# Editing a nanobody against a cyanobacterial DUF1877 protein

The surface this nanobody covers is part helix and part loop, with aromatic and other nonpolar side chains lying among charged ones. It belongs to a DUF1877 domain-containing protein from Cyanophyceae.

Target sequence: MAHKAYAFDWKAFEQDELFIILPRSLECDDVLSLVRYIQLHYAQLKDPYEGEPLDETWQEILENKDVHEYADFTLTRFYDPDRDLGIGEEWIEIDESLSECNRSILLGFPLCSKNNVFDPGRMGSYFQTPERVLDSLRNVRELKIDALESFQTLLEDCSQRRLGLYVTF

Starting nanobody (VHH) sequence: EVQLVESGGGVVQPGGSLRLSCVASRITYKLYFMAWYRQTPGNQRDWLATIAYNGGSFYADSVKGRFTVSRDNAKNTVYLQMNSLRPEDTALYYCRDRLGNYWGQGTLVTVSS

The predicted pose of the binder on its target:
């Protein structure tokens, strides 16, 4: 179980059609809207697991073909799967030692619906806005935990570039 | 923690209209997605509509064309305009901050002839 974290272009996401399509698809189990989105944009998307660019045969690599899997692919327009600066497997030990509040600064907020929390990896997926990143950076610096050095570096970069964060497992 | 208070519920005849309000306070972040739900006794809460901070909105099929969600970001308020009301719309109506997962206490709408 590895904590993965990526710089996420929240401003671009907020300005994109996906900002509405994604929560609507989760709420309505609307696979078709996500399929259409990928069909229009696959040249700008990647495999979220392997980081390889998509091509016109992108449908052949999907296994589950549910809203979570399709949404997982669409998000790669706003972050680079090859640039993971998360806590990695040391997450297990750190998670055991943290308060609920401190745990939250290493994650973020999920995209919830009544019956369909966005969770393509089945272990949690979370976002932070650029504003939240600032708060998380301050709190991470106060923790002074060596295992968080990589993640703190990511937060510092995102803070300077006014980016958000995507955290997944 | 965000606090949400719904208002505007009441008794109305079939075919009538009501406008619900949801006022948010204690806000420390943008309310990127706000949503309306309703609940009848013995049932789960049903999603009705969602509105994004930029005004983009989407609806459940059951209310599309009759209900309109809107927001006034300066007042931290979200509205639900309900038209052509039916007895089946009788329910307790809730607003929700979807990212923070906060709920209001609800406002009762009764549609009865």
């Amino acid at each position: 179980m590895a904590h993965k974290a990526y710089a996420f272009d929240w401003k671009a996401f907020e300005q994109d059609e996906l900002f509405i399509i994604l929560p609507r698809s989760l709420e309505c189990d609307d696979v078709l809207s996500l399929v259409r989105y990928i069909q229009l944009h696959y040249a700008q998307l990647k495999d979220p697991y392997e980081g390889e660019p998509l091509d016109e045969t992108w449908q052949e690599i999907l296994e589950n073909k549910d809203v979570h899997e399709y949404a997982d692919f669409t998000l790669t327009r706003f972050y680079d799967p090859d640039r993971d600066l998360g806590i990695g497997e040391e997450w297990i030990e750190i998670d055991e030692s943290l308060s609920e509040c401190n745990r939250s600064i290493l994650l973020g907020f999920p995209l919830c619906s009544k019956n369909n929390v966005f969770d393509p990896g089945r272990m949690g997926s979370y976002f932070q806005t650029p504003e939240r990143v600032l708060d998380s950076l301050r709190n991470v610096r106060e923790l002074k935990i060596d295992a968080l050095e990589s993640f703190q570096t990511l937060l510092e970069d995102c803070s300077q570039r006014r980016l958000g964060l995507y955290v997944t497992f | 923690e965000v606090q949400l208070v719904e208002s505007g519920g009441g008794v109305v005849q079939p075919g009538g209209s009501l406008r619900l309000s949801c006022v948010a306070s204690r806000i420390t972040y943008k309310l990127y997605f706000m949503a309306w739900y309703r609940q009848t006794p013995g049932n789960q809460r049903d999603w009705l509509a969602t509105i994004a901070y930029n005004g983009g909105s989407f609806y459940a099929d059951s209310v599309k064309g009759r209900f309109t969600v809107s927001r006034d970001n300066a007042k931290n308020t979200v509205y639900l305009q309900m038209n052509s009301l039916r007895p089946e719309d009788t329910a307790l109506y809730y607003c929700r901050d979807r990212l923070g997962n906060y709920w209001g206490q609800g406002t009762l709408v009764t549609v009865s002839s």

All structures and binding outcomes here are computed predictions, and none has been measured. Residues are numbered sequentially along each chain, with no antibody numbering scheme. Each variant is made by editing the template, meaning the best binder so far, and is compared with it.

## F58→L

In the binder's CDR2, F58 rests against the target's helical residues I20, P23 and R24. Does the F58→L variant lose or gain affinity relative to the template?

It is predicted to lose a great deal. No reliable bound arrangement emerges, so its contacts are unknown. Leucine is nonpolar too, but may lack the broad, flat face needed to cover this patch.

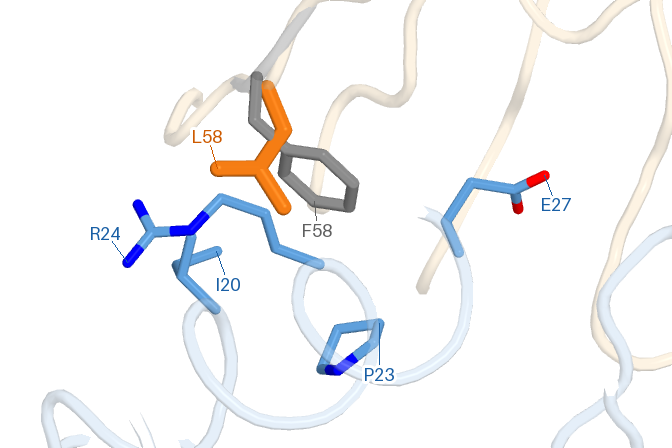
F58→L laid onto the template's pose, with the old side chain gray, the new one orange, and target residues I20, P23, R24 and E27 blue. Dashes in these pictures mark polar contacts in a single prediction; the description keeps to bonds found in a majority of the models.

## Y32→F

Y32, in CDR1, hydrogen-bonds to the target's W10 and lies against W10, E14, F19 and T129. What is the likely effect of removing its hydroxyl with Y32→F?

A large loss in binding is predicted. Phenylalanine still meets target W10, F19 and T129, but the hydrogen bond and the E14 contact disappear. The polar tip therefore seems to supply something the ring alone cannot.

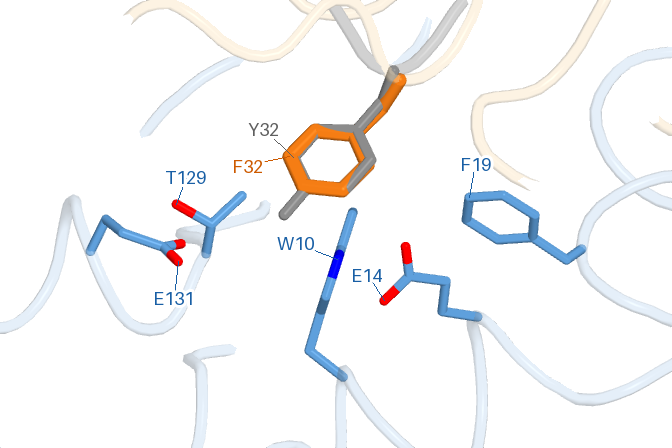
Y32→F among target residues W10, E14, F19, T129 and E131.

## F58→D

F58→D puts a short acid in place of the ring covering target I20, P23 and R24. How does this variant compare with the template?

It is expected to bind far worse, and its placement is uncertain. Although aspartate could in principle pair with the target's R24, it probably gives up too much nonpolar contact with I20 and P23.

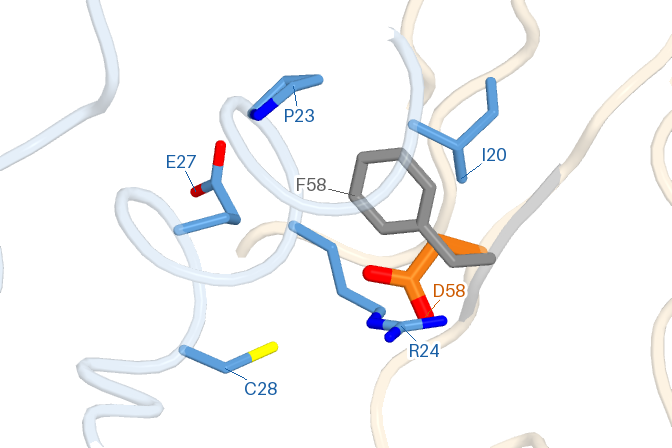
F58→D laid onto the template's pose, near target I20, P23, R24, E27 and C28.

## F33→H

F33, in CDR1, sits against the target's F19 and P23. Is F33→H a gain, a loss or neutral for binding?

It is a large predicted loss, with no dependable model of the complex. Histidine keeps a ring, but a smaller, more polar one, whose nitrogens may find no hydrogen-bond partners on these nonpolar side chains.

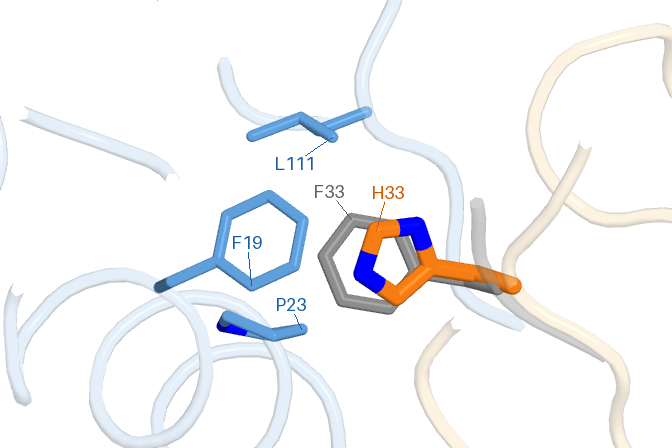
F33→H overlaid on the template's pose, beside target F19, P23 and L111.

## Y32→R

Y32→R replaces the tyrosine that touches target W10, E14, F19 and T129 with a long, positively charged side chain. Does affinity rise or fall?

Predicted affinity falls sharply, and the variant cannot be placed with confidence. Target glutamates are close by, but charge attraction apparently cannot replace the fit of tyrosine against W10 and F19.

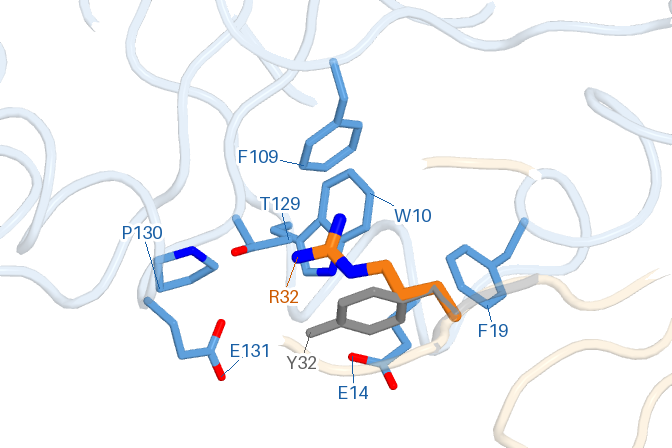
Y32→R laid onto the template's pose, with target residues including W10, E14, F19, T129 and E131.

## F58→I

F58→I offers target I20, P23 and R24 a branched hydrocarbon instead of the ring they contact. What is its likely effect?

The prediction is much weaker binding, without a well-defined complex. As with leucine, nonpolar character seems insufficient, which points to the size or shape of phenylalanine.

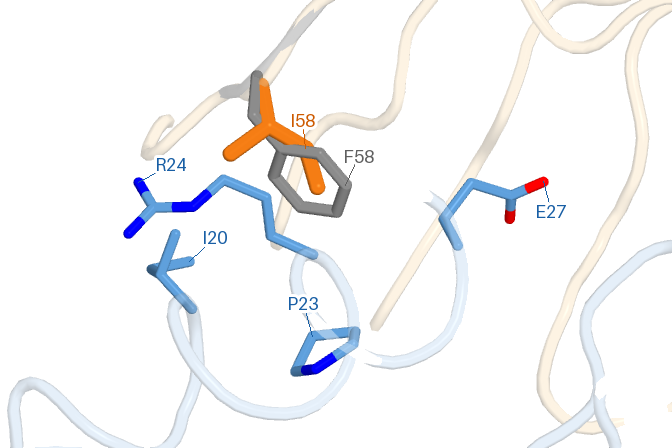
F58→I overlaid on the template's pose, next to target I20, P23, R24 and E27.

## G56→L

G56, in CDR2, only grazes the target's I20. After G56→L adds a nonpolar side chain, how does the binder compare with the template?

It is predicted to bind far worse, and there are no trustworthy contacts to explain why. Leucine may crowd the interface, or the loop may need a backbone shape that glycine adopts more easily.

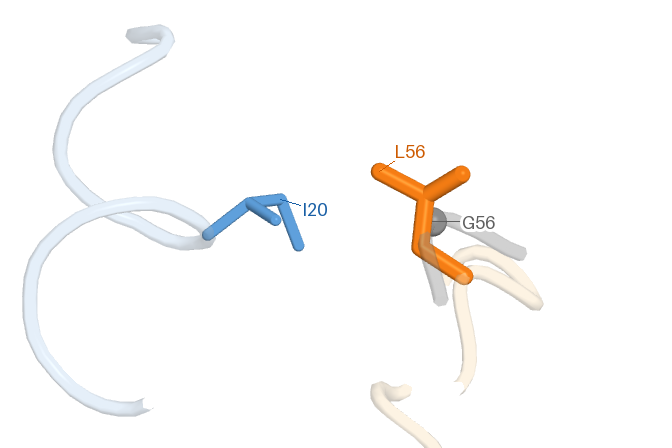
G56→L with target residue I20.

## A52→Y

The small A52 of CDR2 touches the target's F19. Would you call A52→Y a gain, a loss or neutral?

The computed result is a heavy loss, and how the variant would sit is unresolved. Tyrosine is plausibly too bulky for a space where a methyl group already reaches the target.

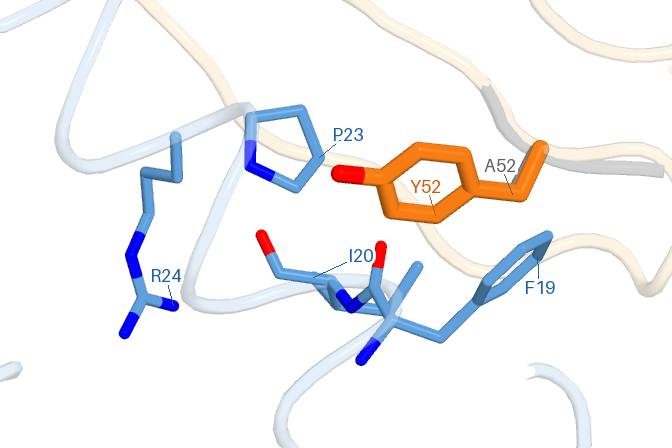
A52→Y laid onto the template's pose, facing target F19, I20, P23 and R24.

## N54→S

N54, in CDR2, makes only glancing contact with target E14, F19 and I20. Does the N54→S variant gain or lose affinity?

It loses heavily in the prediction, with no convincing bound position. Such light contacts do not explain so large a drop. Perhaps the asparagine amide helps shape the loop in a way the shorter serine cannot.

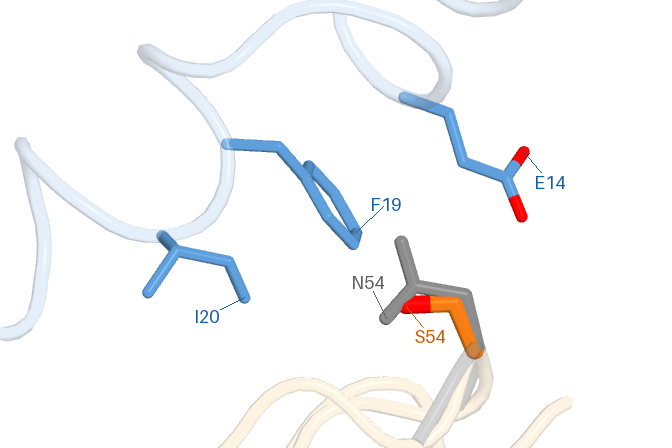
N54→S overlaid on the template's pose, near target E14, F19 and I20.

## F58→N

F58→N exchanges the ring lying on target I20, P23 and R24 for a small, neutral amide. What is likely to happen to binding?

It is expected to weaken greatly, and no reliable complex is found. Since nonpolar, acidic and neutral polar replacements all fare badly, the missing aromatic surface is the simplest shared explanation.

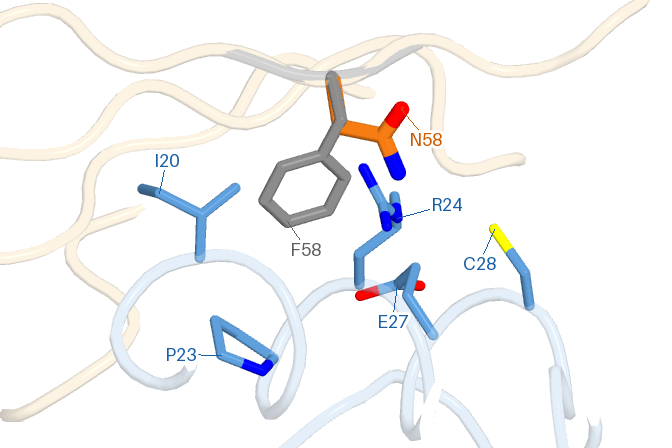
F58→N laid onto the template's pose, with target I20, P23, R24, E27 and C28.

## R98→M

R98, in CDR3, forms a salt bridge with the target's E27 and a hydrogen bond to its C112 backbone. Following R98→M, how does the binder compare with the template, which is still the starting design?

It is predicted to bind better, and becomes the new template. The salt bridge is gone, but M98 lies against target S113 and makes a backbone-to-backbone hydrogen bond with C112. Elsewhere, binder Y29, W47 and L99 gain contacts with target F109, K114 and L111, respectively.

An uncharged side chain may let the binder settle more comfortably against this target loop. A salt bridge does not always repay the cost of stripping water from its charges.

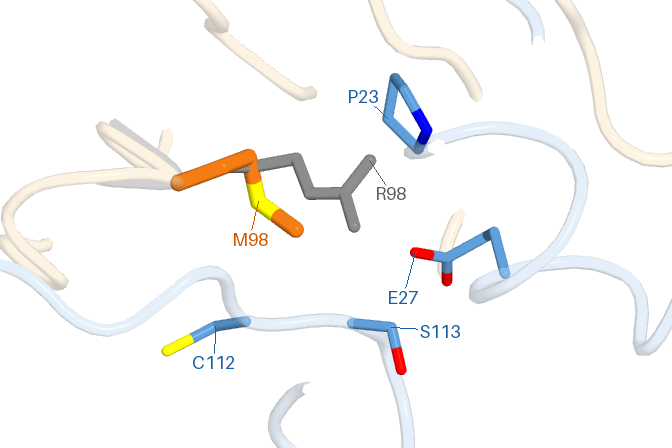
R98→M beside target P23, E27, C112 and S113.

## A52→F

On the template carrying M98, A52→F adds a ring to the alanine that meets target F19. Is this a gain, a loss or neutral?

It is a predicted loss, so A52 stays. F52 reaches target F19, I20 and P23, but binder F58 loses I20 and P23, and binder W47 loses K114. The new ring appears to compete with F58 for the same surface. As with tyrosine, extra bulk seems to cost more than it brings.

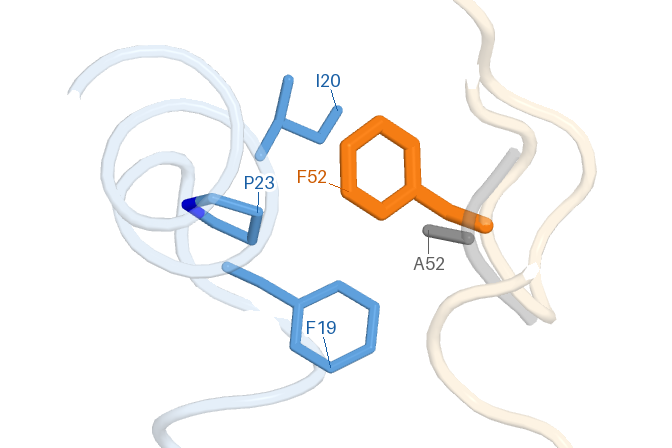
A52→F with target F19, I20 and P23.

## Y29→E

In the template, Y29 of CDR1 leans on the target's F109. Does Y29→E raise or lower affinity?

Predicted affinity stays about the same, and the edit is not kept. E29 touches target E131 instead, while binder W47, L99 and N101 lose their respective contacts with target K114, L111 and C112. These losses do not explain the level outcome, though it suggests the ring at position 29 is dispensable.

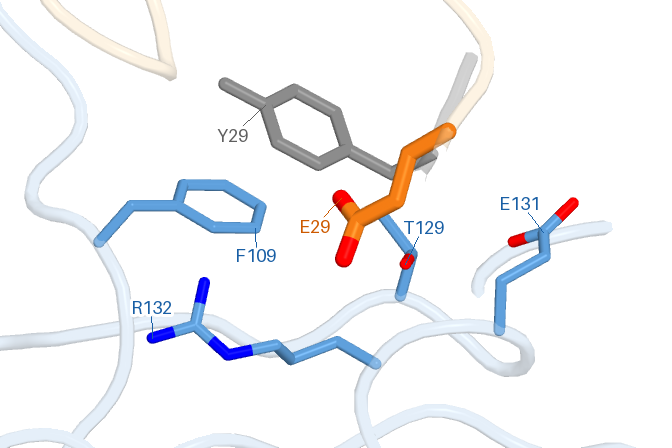
Y29→E near target F109, T129, E131 and R132.

## G100→R

G100, in CDR3, just brushes the target's F109. What is the likely effect of G100→R?

A gain in binding is predicted, and R100 joins M98 in the template. The arginine rests against target F109. Binder K30 and D46 gain salt bridges to target E131 and K114, respectively, and binder Y53 meets target E14. Meanwhile, binder Y29 loses touch with F109, and binder Y32 with E14.

Arginine's long chain and flat, charged tip can both suit an aromatic ring. That may account for the benefit, although the shifts elsewhere could contribute too.

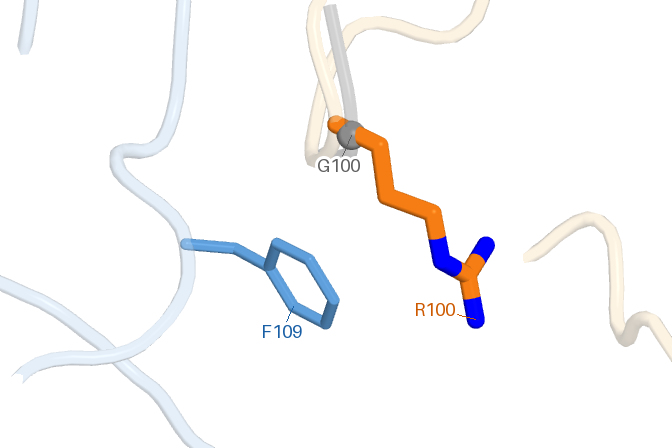
G100→R with target residue F109.

## M98→V

The binder's M98 touches target S113 and shares a backbone hydrogen bond with C112. After M98→V shortens the side chain, how does the variant compare with the template?

It is expected to bind comparably, and M98 is retained. V98 only skims target C112. Binder K30 switches its salt bridge from target E131 to E14, binder Y29 touches target E131 and hydrogen-bonds to D135, and binder D46 and W47 lose hold of target K114.

These changes may offset one another. The earlier gain at this position may also owe more to removing arginine than to methionine itself.

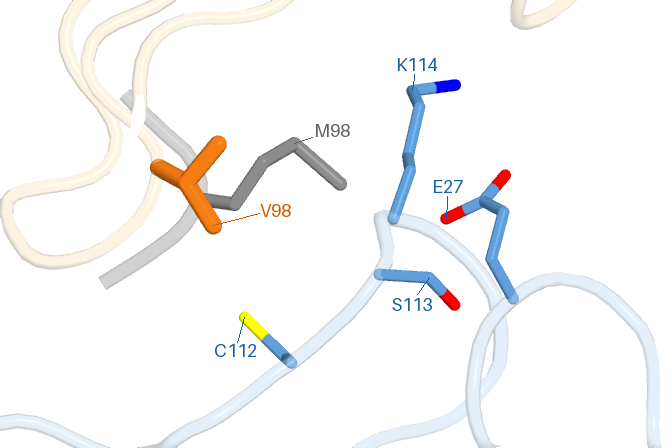
M98→V beside target E27, C112, S113 and K114.

## Y32→D

The binder's Y32 now lies against target W10, F19 and T129 and hydrogen-bonds to E131. Does Y32→D count as a gain, a loss or neutral?

It counts as a large predicted loss, with no credible bound arrangement, so Y32 stays. Aspartate removes the ring and probably brings an unwelcome negative charge near the target's E14 and E131.

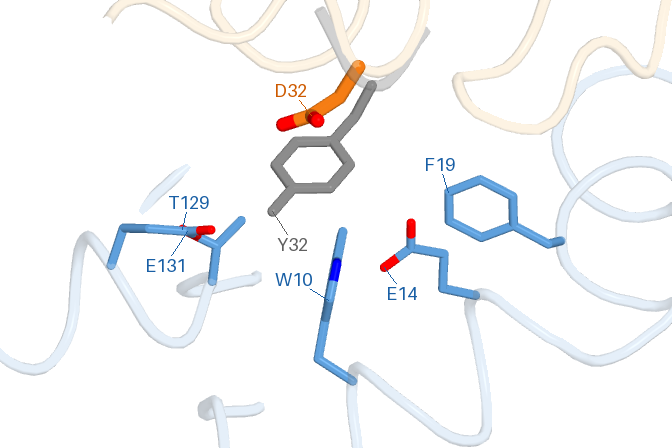
Y32→D laid onto the template's pose, among target W10, E14, F19, T129 and E131.

## R98→M + G100→R

The best design overall carries R98→M + G100→R. It is predicted to bind far better than the starting nanobody, and its interface is modelled with confidence.

Final sequence: EVQLVESGGGVVQPGGSLRLSCVASRITYKLYFMAWYRQTPGNQRDWLATIAYNGGSFYADSVKGRFTVSRDNAKNTVYLQMNSLRPEDTALYYCRDMLRNYWGQGTLVTVSS

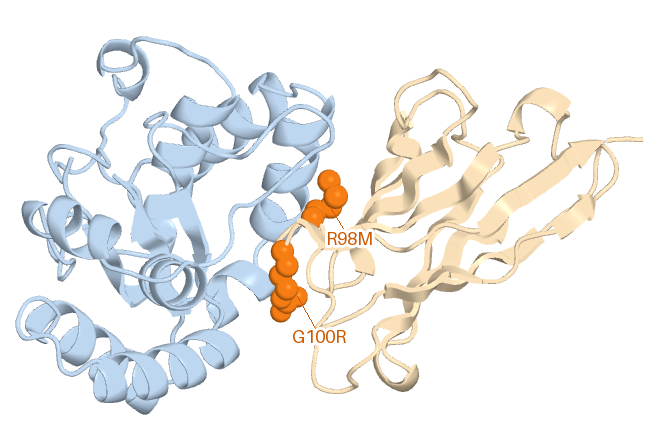
The whole final complex, with the target pale blue, the binder pale orange, and the side chains from R98→M + G100→R as orange spheres.

On this target, the predictions favor aromatic side chains over the helical surface. Binder Y32 covers target W10 and F19 while offering a hydroxyl for hydrogen bonding, binder F33 covers F19 and P23, and binder F58 spans I20, P23, R24 and E27. Nearby in CDR2, they favor keeping the small A52 and G56, along with N54, which hydrogen-bonds to the target's E14 backbone in the final model.

Along the target loop from F109 to K114, the predictions favor an uncharged, nonpolar residue at binder position 98, where methionine and valine perform similarly, and arginine over glycine at position 100, against target F109. Binder position 29 appears more forgiving. The edits to avoid are those that remove the phenylalanine at 33 or 58, strip the ring or hydroxyl from 32, shorten 54 to serine, or add bulk at 52 or 56.